Substitutions in an antibody Fv against a Tessaracoccus monooxygenase

The surface covered by this antibody Fv was a largely helical patch on the antibiotic biosynthesis monooxygenase of Tessaracoccus antarcticus. It took in two helical stretches, the loop between them and some neighbouring strand, with charged and hydrophobic side chains intermingled. All structures were computed, and each effect on binding was a judgement drawn from the modelled interface, not a measurement.

Target sequence: MDHMGQRIMGVVTAHVAPEREEEFLAGIREILAGEKPDGFLRYEVLRGRDGLWLIHSVWRDREAMSALRAQGKTPAALMLLDRVGATHSHDLFTIEVST

Starting Fv, numbered sequentially along each chain: VH: QVQLQQSDAELVKPGASVKISCKASGYTFKDDFIHWAKQKPEQGLEWIGYIFLYYGTTKYNEKFKGKATLTADKSSSTAYMQLNSLTSEDSAVYFCKRFDLIHWGQGTTLTVSS VL: DIQMTQSPASLSVSVGETVTITCRASENIDEFLAWYQQKQGKSPQLLVYAASALADGVPSRFSGSGSGTQYSLKINSLQSEDFGSYYCQHIWTLIETFGGGTRLEIK

In silico complex, binder last:
């Protein structure tokens, strides 16, 4: 049976110290300026209160999202978060409804 | 070609310490995580922890806190794991690996002779 | 942390048989699961990622399936080179938790 087409959103919740926010945003812009992996659809970086940030990534499916690691690559956003000393967590969601 | 080259097998006495190395080669960056895992004979893989080579930030499986110490030398792209107060329960093959799913070291056999 | 429980621990089978190995996660891991094959004296090698996607170069007799907390690796028409150990791993977080492994032996 065909189970394709369930889009996935990765949500990274991060706390970035104020003095590191400029470096963080510059790193995000570098990632976005590079080539996009196959199946990558959209990226949103949201500023919250008190150093809170959200990174939303939208992917065609779970296979596309996982393929970087299966090809011997580490997601650039994870390396950036560690580079700026941000604490972070990660959650995955199936997109059930969108416009 | 990316490779992780681990140090040679070790035969040590109980109570000693050992330091296992994992040298990354075939690429010029040091911005990855190195994970370590333990595999006892006829048993599964057990995650020990990771170290991020850039800052040396570590996270450990609680079971290995105090037993294992992870360090790295950014200039040589080499990660290290020190195991302290060795007992026969520490006899195992130890692997380093990248965060990706495909790059593993060849393993280092540690034998603690009681 | 997410715990991975793998069964059976060992299995004696003949060439040509079909085998199924299972892996249960303590929490929903949403198909973020990998399977590895390990030959004696070697490091693990990736077989399956995202529960059902075959890694490059893996024969089509291997297949992964499952969802939620329950996953399986199936090997159709077992070949002599398929004997060894098999491990599941969740790929949900930076913490890498493996199943206890399944040793596949010649009957």
């Amino acid at each position: 049976m065909d189970h394709m087409g369930q889009r996935i959103m990765g949500v990274v919740t991060a706390h970035v110290a104020p003095e590191r926010e400029e470096e963080f945003l510059a790193g995000i812009r570098e990632i976005l300026a590079g080539e996009k992996p196959d199946g990558f659809l959209r990226y949103e970086v949201l500023r919250g209160r008190d150093g809170l940030w959200l990174i939303h990534s939208v992917w065609r499916d779970r296979e596309a999202m996982s393929a970087l690691r299966a090809q011997g690559k580490t997601p650039a956003a994870l390396m950036l978060l560690d580079r700026v000393g941000a604490t972070h967590s990660h959650d995955l969601f199936t997109i059930e409804v969108s416009t | 070609q990316v490779q992780l080259q681990q140090s040679d097998a070790e035969l040590v006495k109980p109570g000693a310490s050992v330091k296992i190395s994992c040298k990354a080669s075939g690429y010029t960056f040091k911005d990855d995580f190195i994970h370590w895992a333990k595999q006892k004979p006829e048993q599964g893989l057990e995650w020990i922890g990771y170290i991020f080579l850039y800052y040396g930030t570590t996270k450990y499986n609680e079971k290995f806190k105090g037993k294992a110490t992870l360090t790295a030398d950014k200039s040589s792209s080499t990660a290290y794991m020190q195991l302290n107060s060795l007992t026969s329960e520490d006899s195992a093959v130890y692997f380093c690996k990248r965060f990706d799913l495909i790059h593993w070291g060849q393993g280092t056999t540690l034998t603690v002779s009681s | 942390d997410i715990q991975m429980t793998q069964s059976p621990a060992s299995l004696s089978v003949s060439v040509g048989e079909t085998v199924t190995i299972t892996c249960r996660a303590s929490e929903n891991i949403d198909e973020f699961l990998a399977w590895y094959q390990q030959k004696q004296g070697k490091s693990p090698q990736l077989l399956v990622y995202a529960a059902s996607a075959l890694a490059d170069g893996v024969p089509s007799r291997f297949s992964g399936s499952g969802s939620g907390t329950q996953y399986s690796l199936k090997i159709n028409s077992l070949q002599s080179e398929d004997f060894g150990s098999y491990y599941c791993q969740h790929i949900w977080t930076l913490i890498e938790t493996f199943g206890g492994g399944t040793r596949l032996e010649i009957k």

The starting design served as the initial baseline. The first variant combined heavy-chain D100L with light-chain E31G. Asp100 had rested against target Arg69 and Gly72, and Glu31 against target Arg62. Compared with the baseline, the pair produced looser predicted binding. No reliable placement of the Fv emerged. Removing a carboxylate beside Arg69 may have been costly, but this variant could not separate the two substitutions.

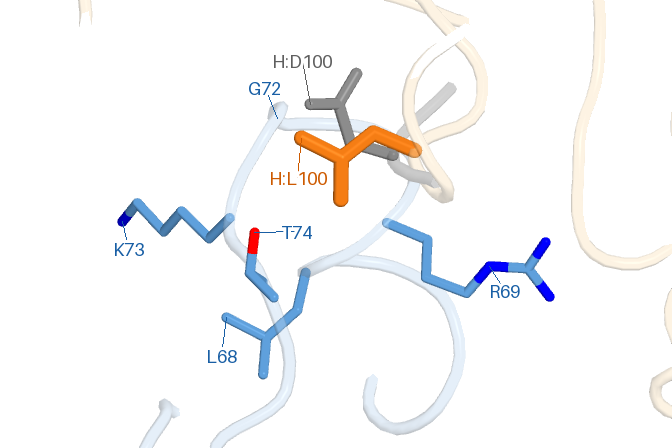
Heavy-chain D100L, with the old side chain in gray, the new one in orange and target residues including Arg69, Gly72 and Thr74 in blue. In every panel, a dashed line is a polar contact in that particular model; the text goes by what most predictions agree on, which may be fewer bonds.

Light-chain I91V shortened an isoleucine that touched target Arg69 and hydrogen-bonded to it through the backbone. Adding it was expected to make binding essentially no different, and the baseline stood. Valine kept the hydrogen bond but lost the packing. The salt bridge from light-chain Glu96 to Arg69 also went, perhaps offset by a new one between heavy-chain Asp31 and target Arg83.

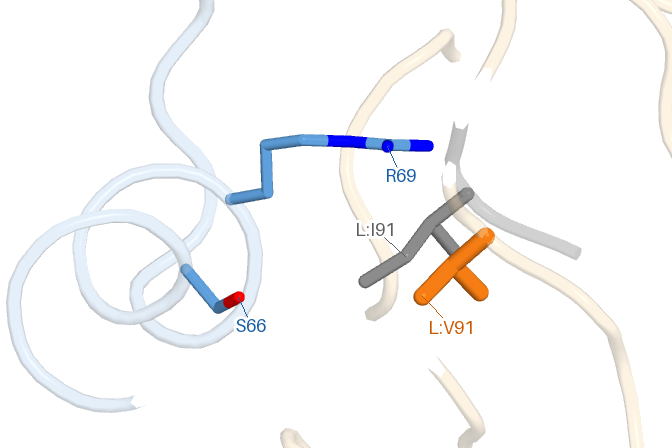
Light-chain I91V beside target Ser66 and Arg69.

Light-chain I91Y changed the same neighbour of target Arg69, this time together with heavy-chain R98S, whose arginine had only grazed target Gly72. The combination greatly weakened predicted binding, and the complex could not be modelled with confidence. Tyrosine may have crowded a spot that accepted isoleucine or valine, or Arg98 may have helped shape CDR-H3.

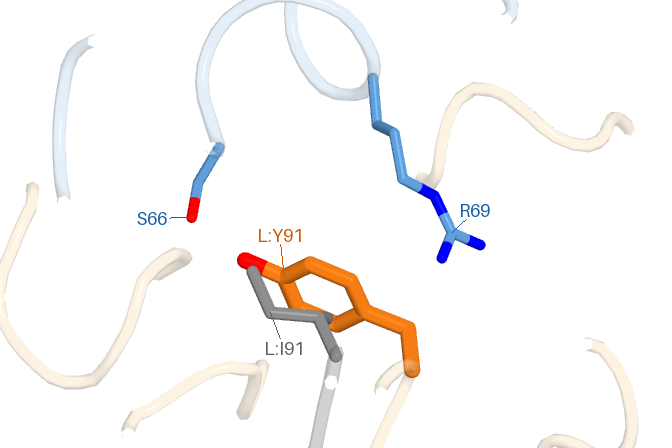
Light-chain I91Y with target Ser66 and Arg69.

Heavy-chain F99W was paired with light-chain Y49S. Phe99 had nestled among target Arg69, Thr74, Pro75 and Leu78, its backbone bonded to Arg69, while Tyr49 lay across target Glu63, Ser66, Ala67 and Ala70. The variant was predicted to lose a great deal of affinity. Its binding mode was uncertain, so either an oversized indole or the loss of the tyrosine's broad face could have been responsible.

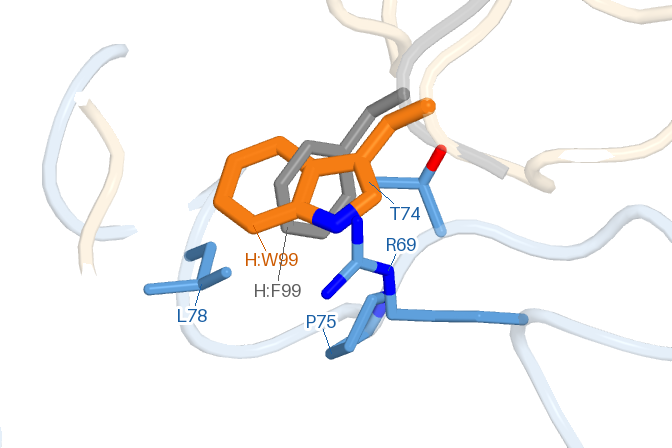
Heavy-chain F99W, laid onto the earlier design's pose, among target Arg69, Thr74, Pro75 and Leu78.

Light-chain Y49M replaced that same helix-covering tyrosine, while heavy-chain F33H replaced a ring lying against target Asp82. Computed binding strength seemed lower than for the baseline. His33 hydrogen-bonded to Asp82 and touched target Thr74, but Met49 reached only target Ala67 and Ala70, and heavy-chain Leu101 lost its backbone bond to target Arg69. Reduced coverage of the helix may have outweighed the new hydrogen bond.

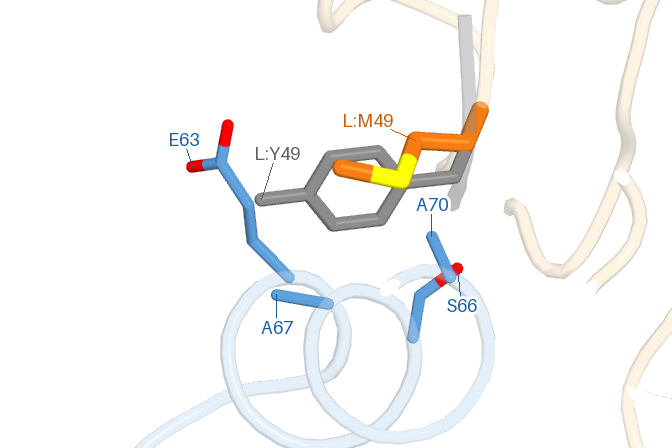
Light-chain Y49M over target Glu63, Ser66, Ala67 and Ala70.

Light-chain E96Y exchanged a glutamate that formed a salt bridge with target Arg69. In terms of predicted binding, it was neither a gain nor a loss, and it was not kept. The tyrosine hydrogen-bonded to Arg69, suggesting that a neutral polar partner could stand in for the charge.

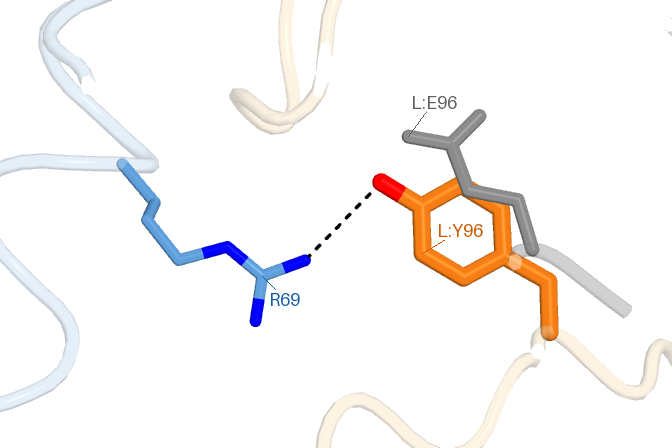
Light-chain E96Y next to target Arg69.

Heavy-chain L101G altered a leucine that sat against target Arg69 and Ala70 and shared a main-chain hydrogen bond with Arg69. Relative to the baseline, this single substitution produced far looser modelled binding, with no dependable docking arrangement. Glycine can in principle make the same bond, so the likely causes were lost packing and a more flexible CDR-H3.

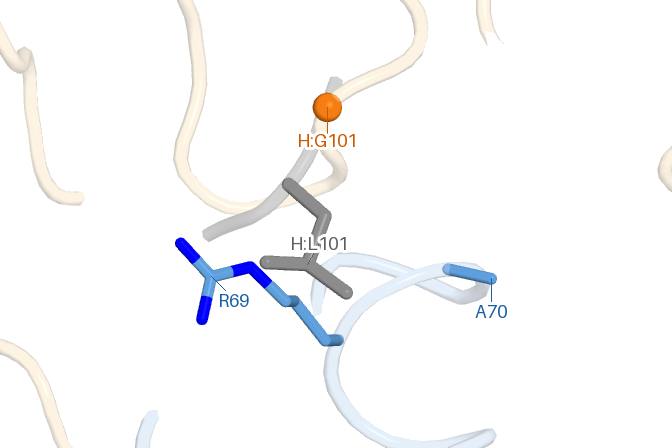
Heavy-chain L101G beside target Arg69 and Ala70.

Light-chain F32V and A50Y came together. Phe32 had contacted target Arg62, Met65 and Leu92, and Ala50 target Glu63. Adding them was expected to make binding much weaker. The Fv found no convincing position on the target. Valine offers less surface than a ring, and tyrosine may not have fitted where alanine approached the helix, but neither explanation was isolated.

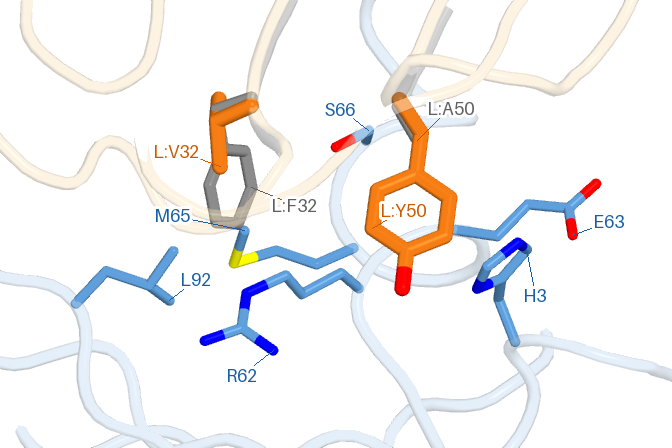
Light-chain A50Y and F32V near target Arg62, Glu63, Met65 and Leu92.

Heavy-chain F33E put an acid in place of the phenylalanine against target Asp82. It improved predicted binding and became the baseline. Glu33 leaned on target Met79, although it also brought like charge close to Asp82. Heavy-chain Asp31 gained a salt bridge with target Arg83, while hydrogen bonds from heavy-chain Asp32 to target Thr74 and from light-chain Ile91 to target Arg69 disappeared. That bridge had also appeared with I91V without benefit, so the contacts did not clearly explain the gain.

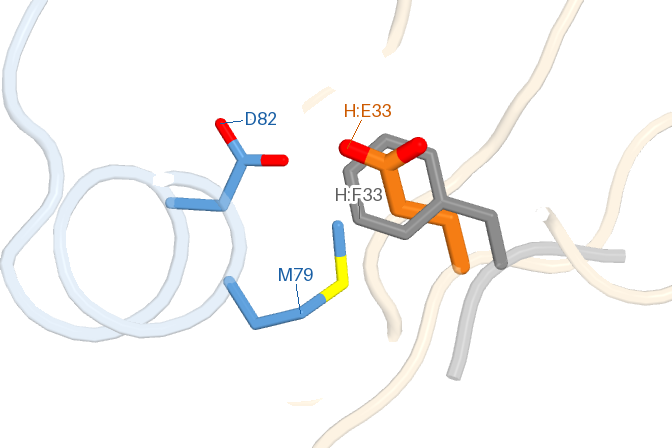
Heavy-chain F33E with target Met79 and Asp82.

On this background, heavy-chain Y55R was combined with light-chain L94F. Tyr55 had lain against target Arg83, and Leu94 against target His90. The variant was predicted to keep roughly the baseline's affinity and was not carried forward. Phe94 extended to target Leu78 and His88, while Arg55 touched target Arg83 and Gly85 and bonded to the Arg83 backbone. Its proximity to target Arg20, and the loss of the light-chain Glu96 salt bridge, may have cancelled those additions.

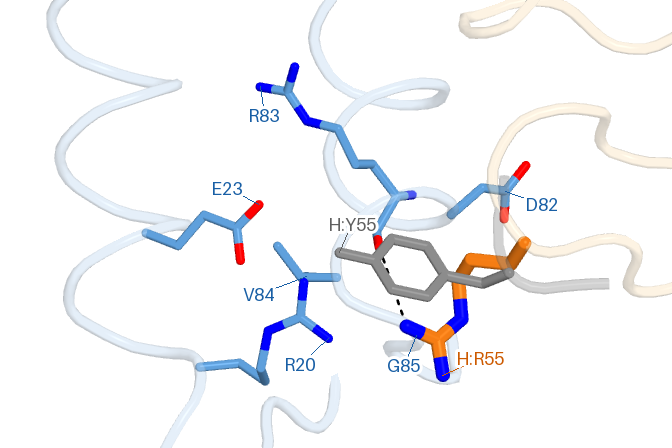
Heavy-chain Y55R near target Arg20, Arg83 and Gly85.

Light-chain Y49A and L94A trimmed the tyrosine spanning target Glu63 to Ala70 and the leucine on target His90. Modelled binding strength seemed far lower than for the baseline, and no trustworthy interface remained. Every variant lacking Tyr49 had fared poorly, which pointed to a need for its ring, although each carried a second substitution.

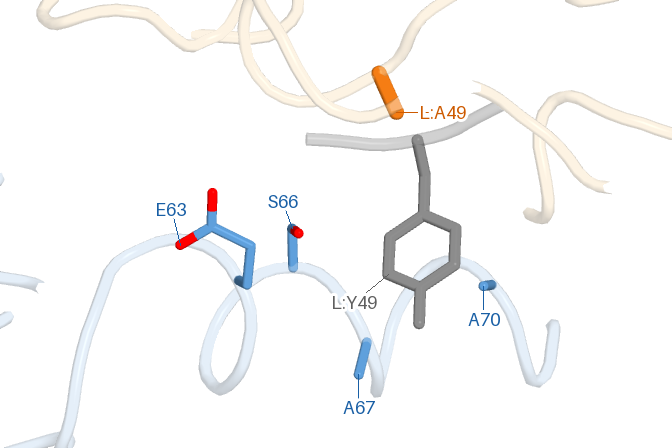
Light-chain Y49A facing target Glu63, Ser66, Ala67 and Ala70.

Heavy-chain Y55W enlarged the ring on target Arg83, while light-chain E96D shortened the acid paired with target Arg69. For predicted binding this was neither an advance nor a setback, so the baseline was unchanged. Trp55 stayed against Arg83 and bonded to its backbone, and Asp96 kept the salt bridge. Both apparently preserved the original roles, though heavy-chain Lys30 and Lys97 now lay near target Arg83 and Arg69, respectively.

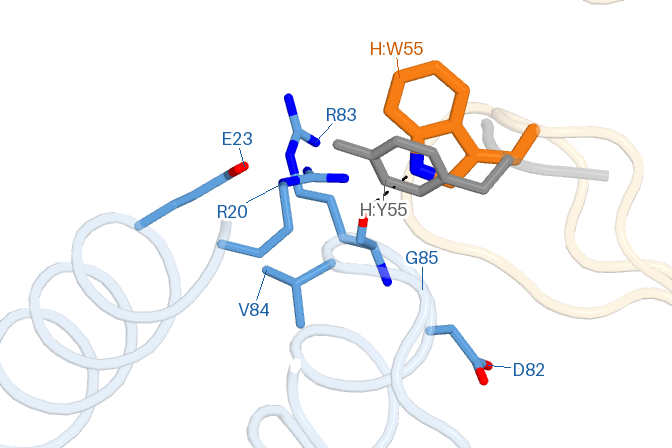
Heavy-chain Y55W near target Arg20, Asp82, Arg83 and Gly85.

Light-chain E96D was then joined by light-chain E31G. In the baseline, Glu96 paired with target Arg69 and Glu31 merely brushed target Arg62. Together they produced tighter predicted binding, and both entered the baseline. Asp96 retained the bridge, Gly31 remained marginal, and heavy-chain Lys97 again approached Arg69, none of which accounted for the improvement. Each substitution had appeared with another partner without a gain, so neither could take the credit alone.

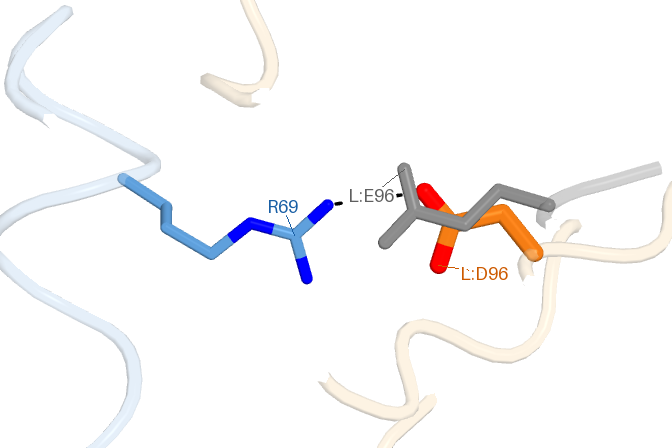
Light-chain E96D beside target Arg69.

Heavy-chain D31A was tried with light-chain F32V. Asp31 had formed the salt bridge to target Arg83, and Phe32 had touched target Ile8, Arg62, Met65 and Leu92. Adding the pair was expected to make binding much weaker. Ala31 only skimmed target Thr74 and Met79, Val32 fell short of Ile8, and heavy-chain Glu33 lost its packing against target Met79 and Asp82. Both variants containing F32V had suffered badly, consistent with a need for the ring, but the missing salt bridge could have mattered as much here.

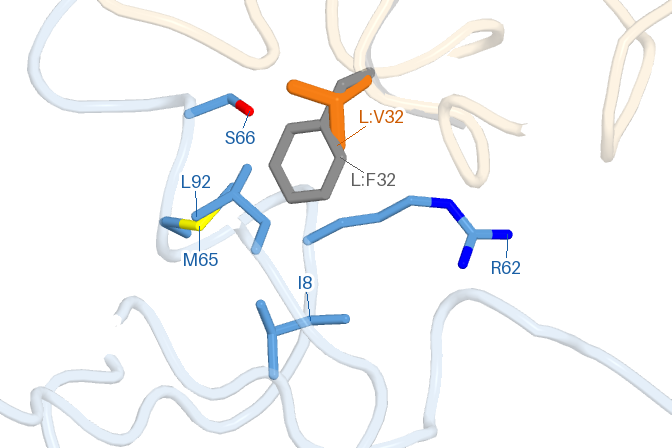
Light-chain F32V among target Ile8, Arg62, Met65 and Leu92.

Heavy-chain L53P and Y54D changed two CDR-H2 residues that had no consistent target contact in the baseline. They improved computed binding and were both kept. Pro53 still made no stable contact, and Asp54 just reached target Arg83. Elsewhere, heavy-chain Asp32 regained its hydrogen bond to target Thr74 and heavy-chain Thr57 bonded to the backbone of target Asp82, while heavy-chain Arg98 lost a bond to target Gly72. Proline may have steadied the loop, and an acid may have suited the nearby arginine, but their contributions were not separated.

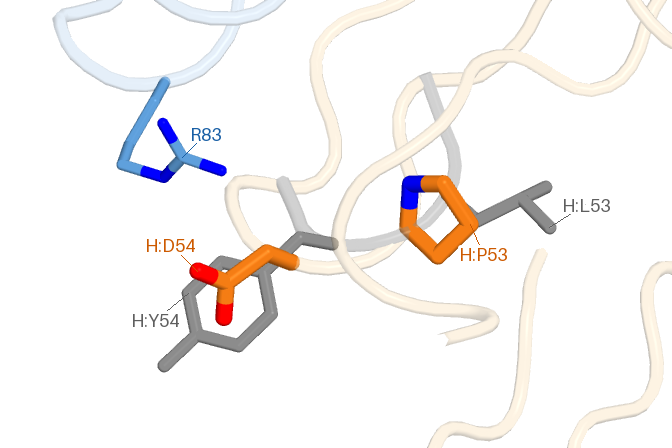
Heavy-chain Y54D and L53P with target Arg83.

The best design overall therefore carried heavy-chain F33E, L53P and Y54D with light-chain E31G and E96D. Its predicted binding was far better than that of the starting Fv, and its interface was modelled with confidence.

Final sequence: VH: QVQLQQSDAELVKPGASVKISCKASGYTFKDDEIHWAKQKPEQGLEWIGYIFPDYGTTKYNEKFKGKATLTADKSSSTAYMQLNSLTSEDSAVYFCKRFDLIHWGQGTTLTVSS VL: DIQMTQSPASLSVSVGETVTITCRASENIDGFLAWYQQKQGKSPQLLVYAASALADGVPSRFSGSGSGTQYSLKINSLQSEDFGSYYCQHIWTLIDTFGGGTRLEIK

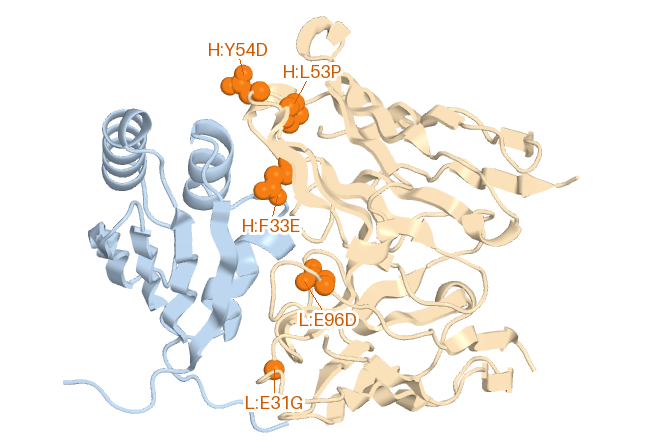
The whole final complex, with the target in pale blue, the binder in pale orange and the side chains that differ from the start as orange spheres.

Taken together, the predictions favored a binder organised around target Arg69. Heavy-chain Phe99, Asp100 and Leu101 supplied packing and backbone hydrogen bonds there, with the leucine side chain the most directly supported. Light-chain position 96 offered an acid or another hydrogen-bonding partner, and light-chain position 91 accepted a modest branched side chain. Aromatic rings appeared preferable at light-chain Tyr49, across the target helix, and light-chain Phe32, against target Met65 and Leu92. Near target Met79 and Arg83, the favored design had acids at heavy-chain positions 31, 33 and 54 and proline at 53, while heavy-chain position 55 tolerated several large side chains.

The predictions argued against glycine at heavy-chain position 101. Less certainly, because the evidence came from paired substitutions, they also argued against shrinking the two light-chain aromatics, removing the acids at heavy-chain positions 31 and 100, or adding bulk at heavy-chain position 99 and light-chain positions 50 and 91.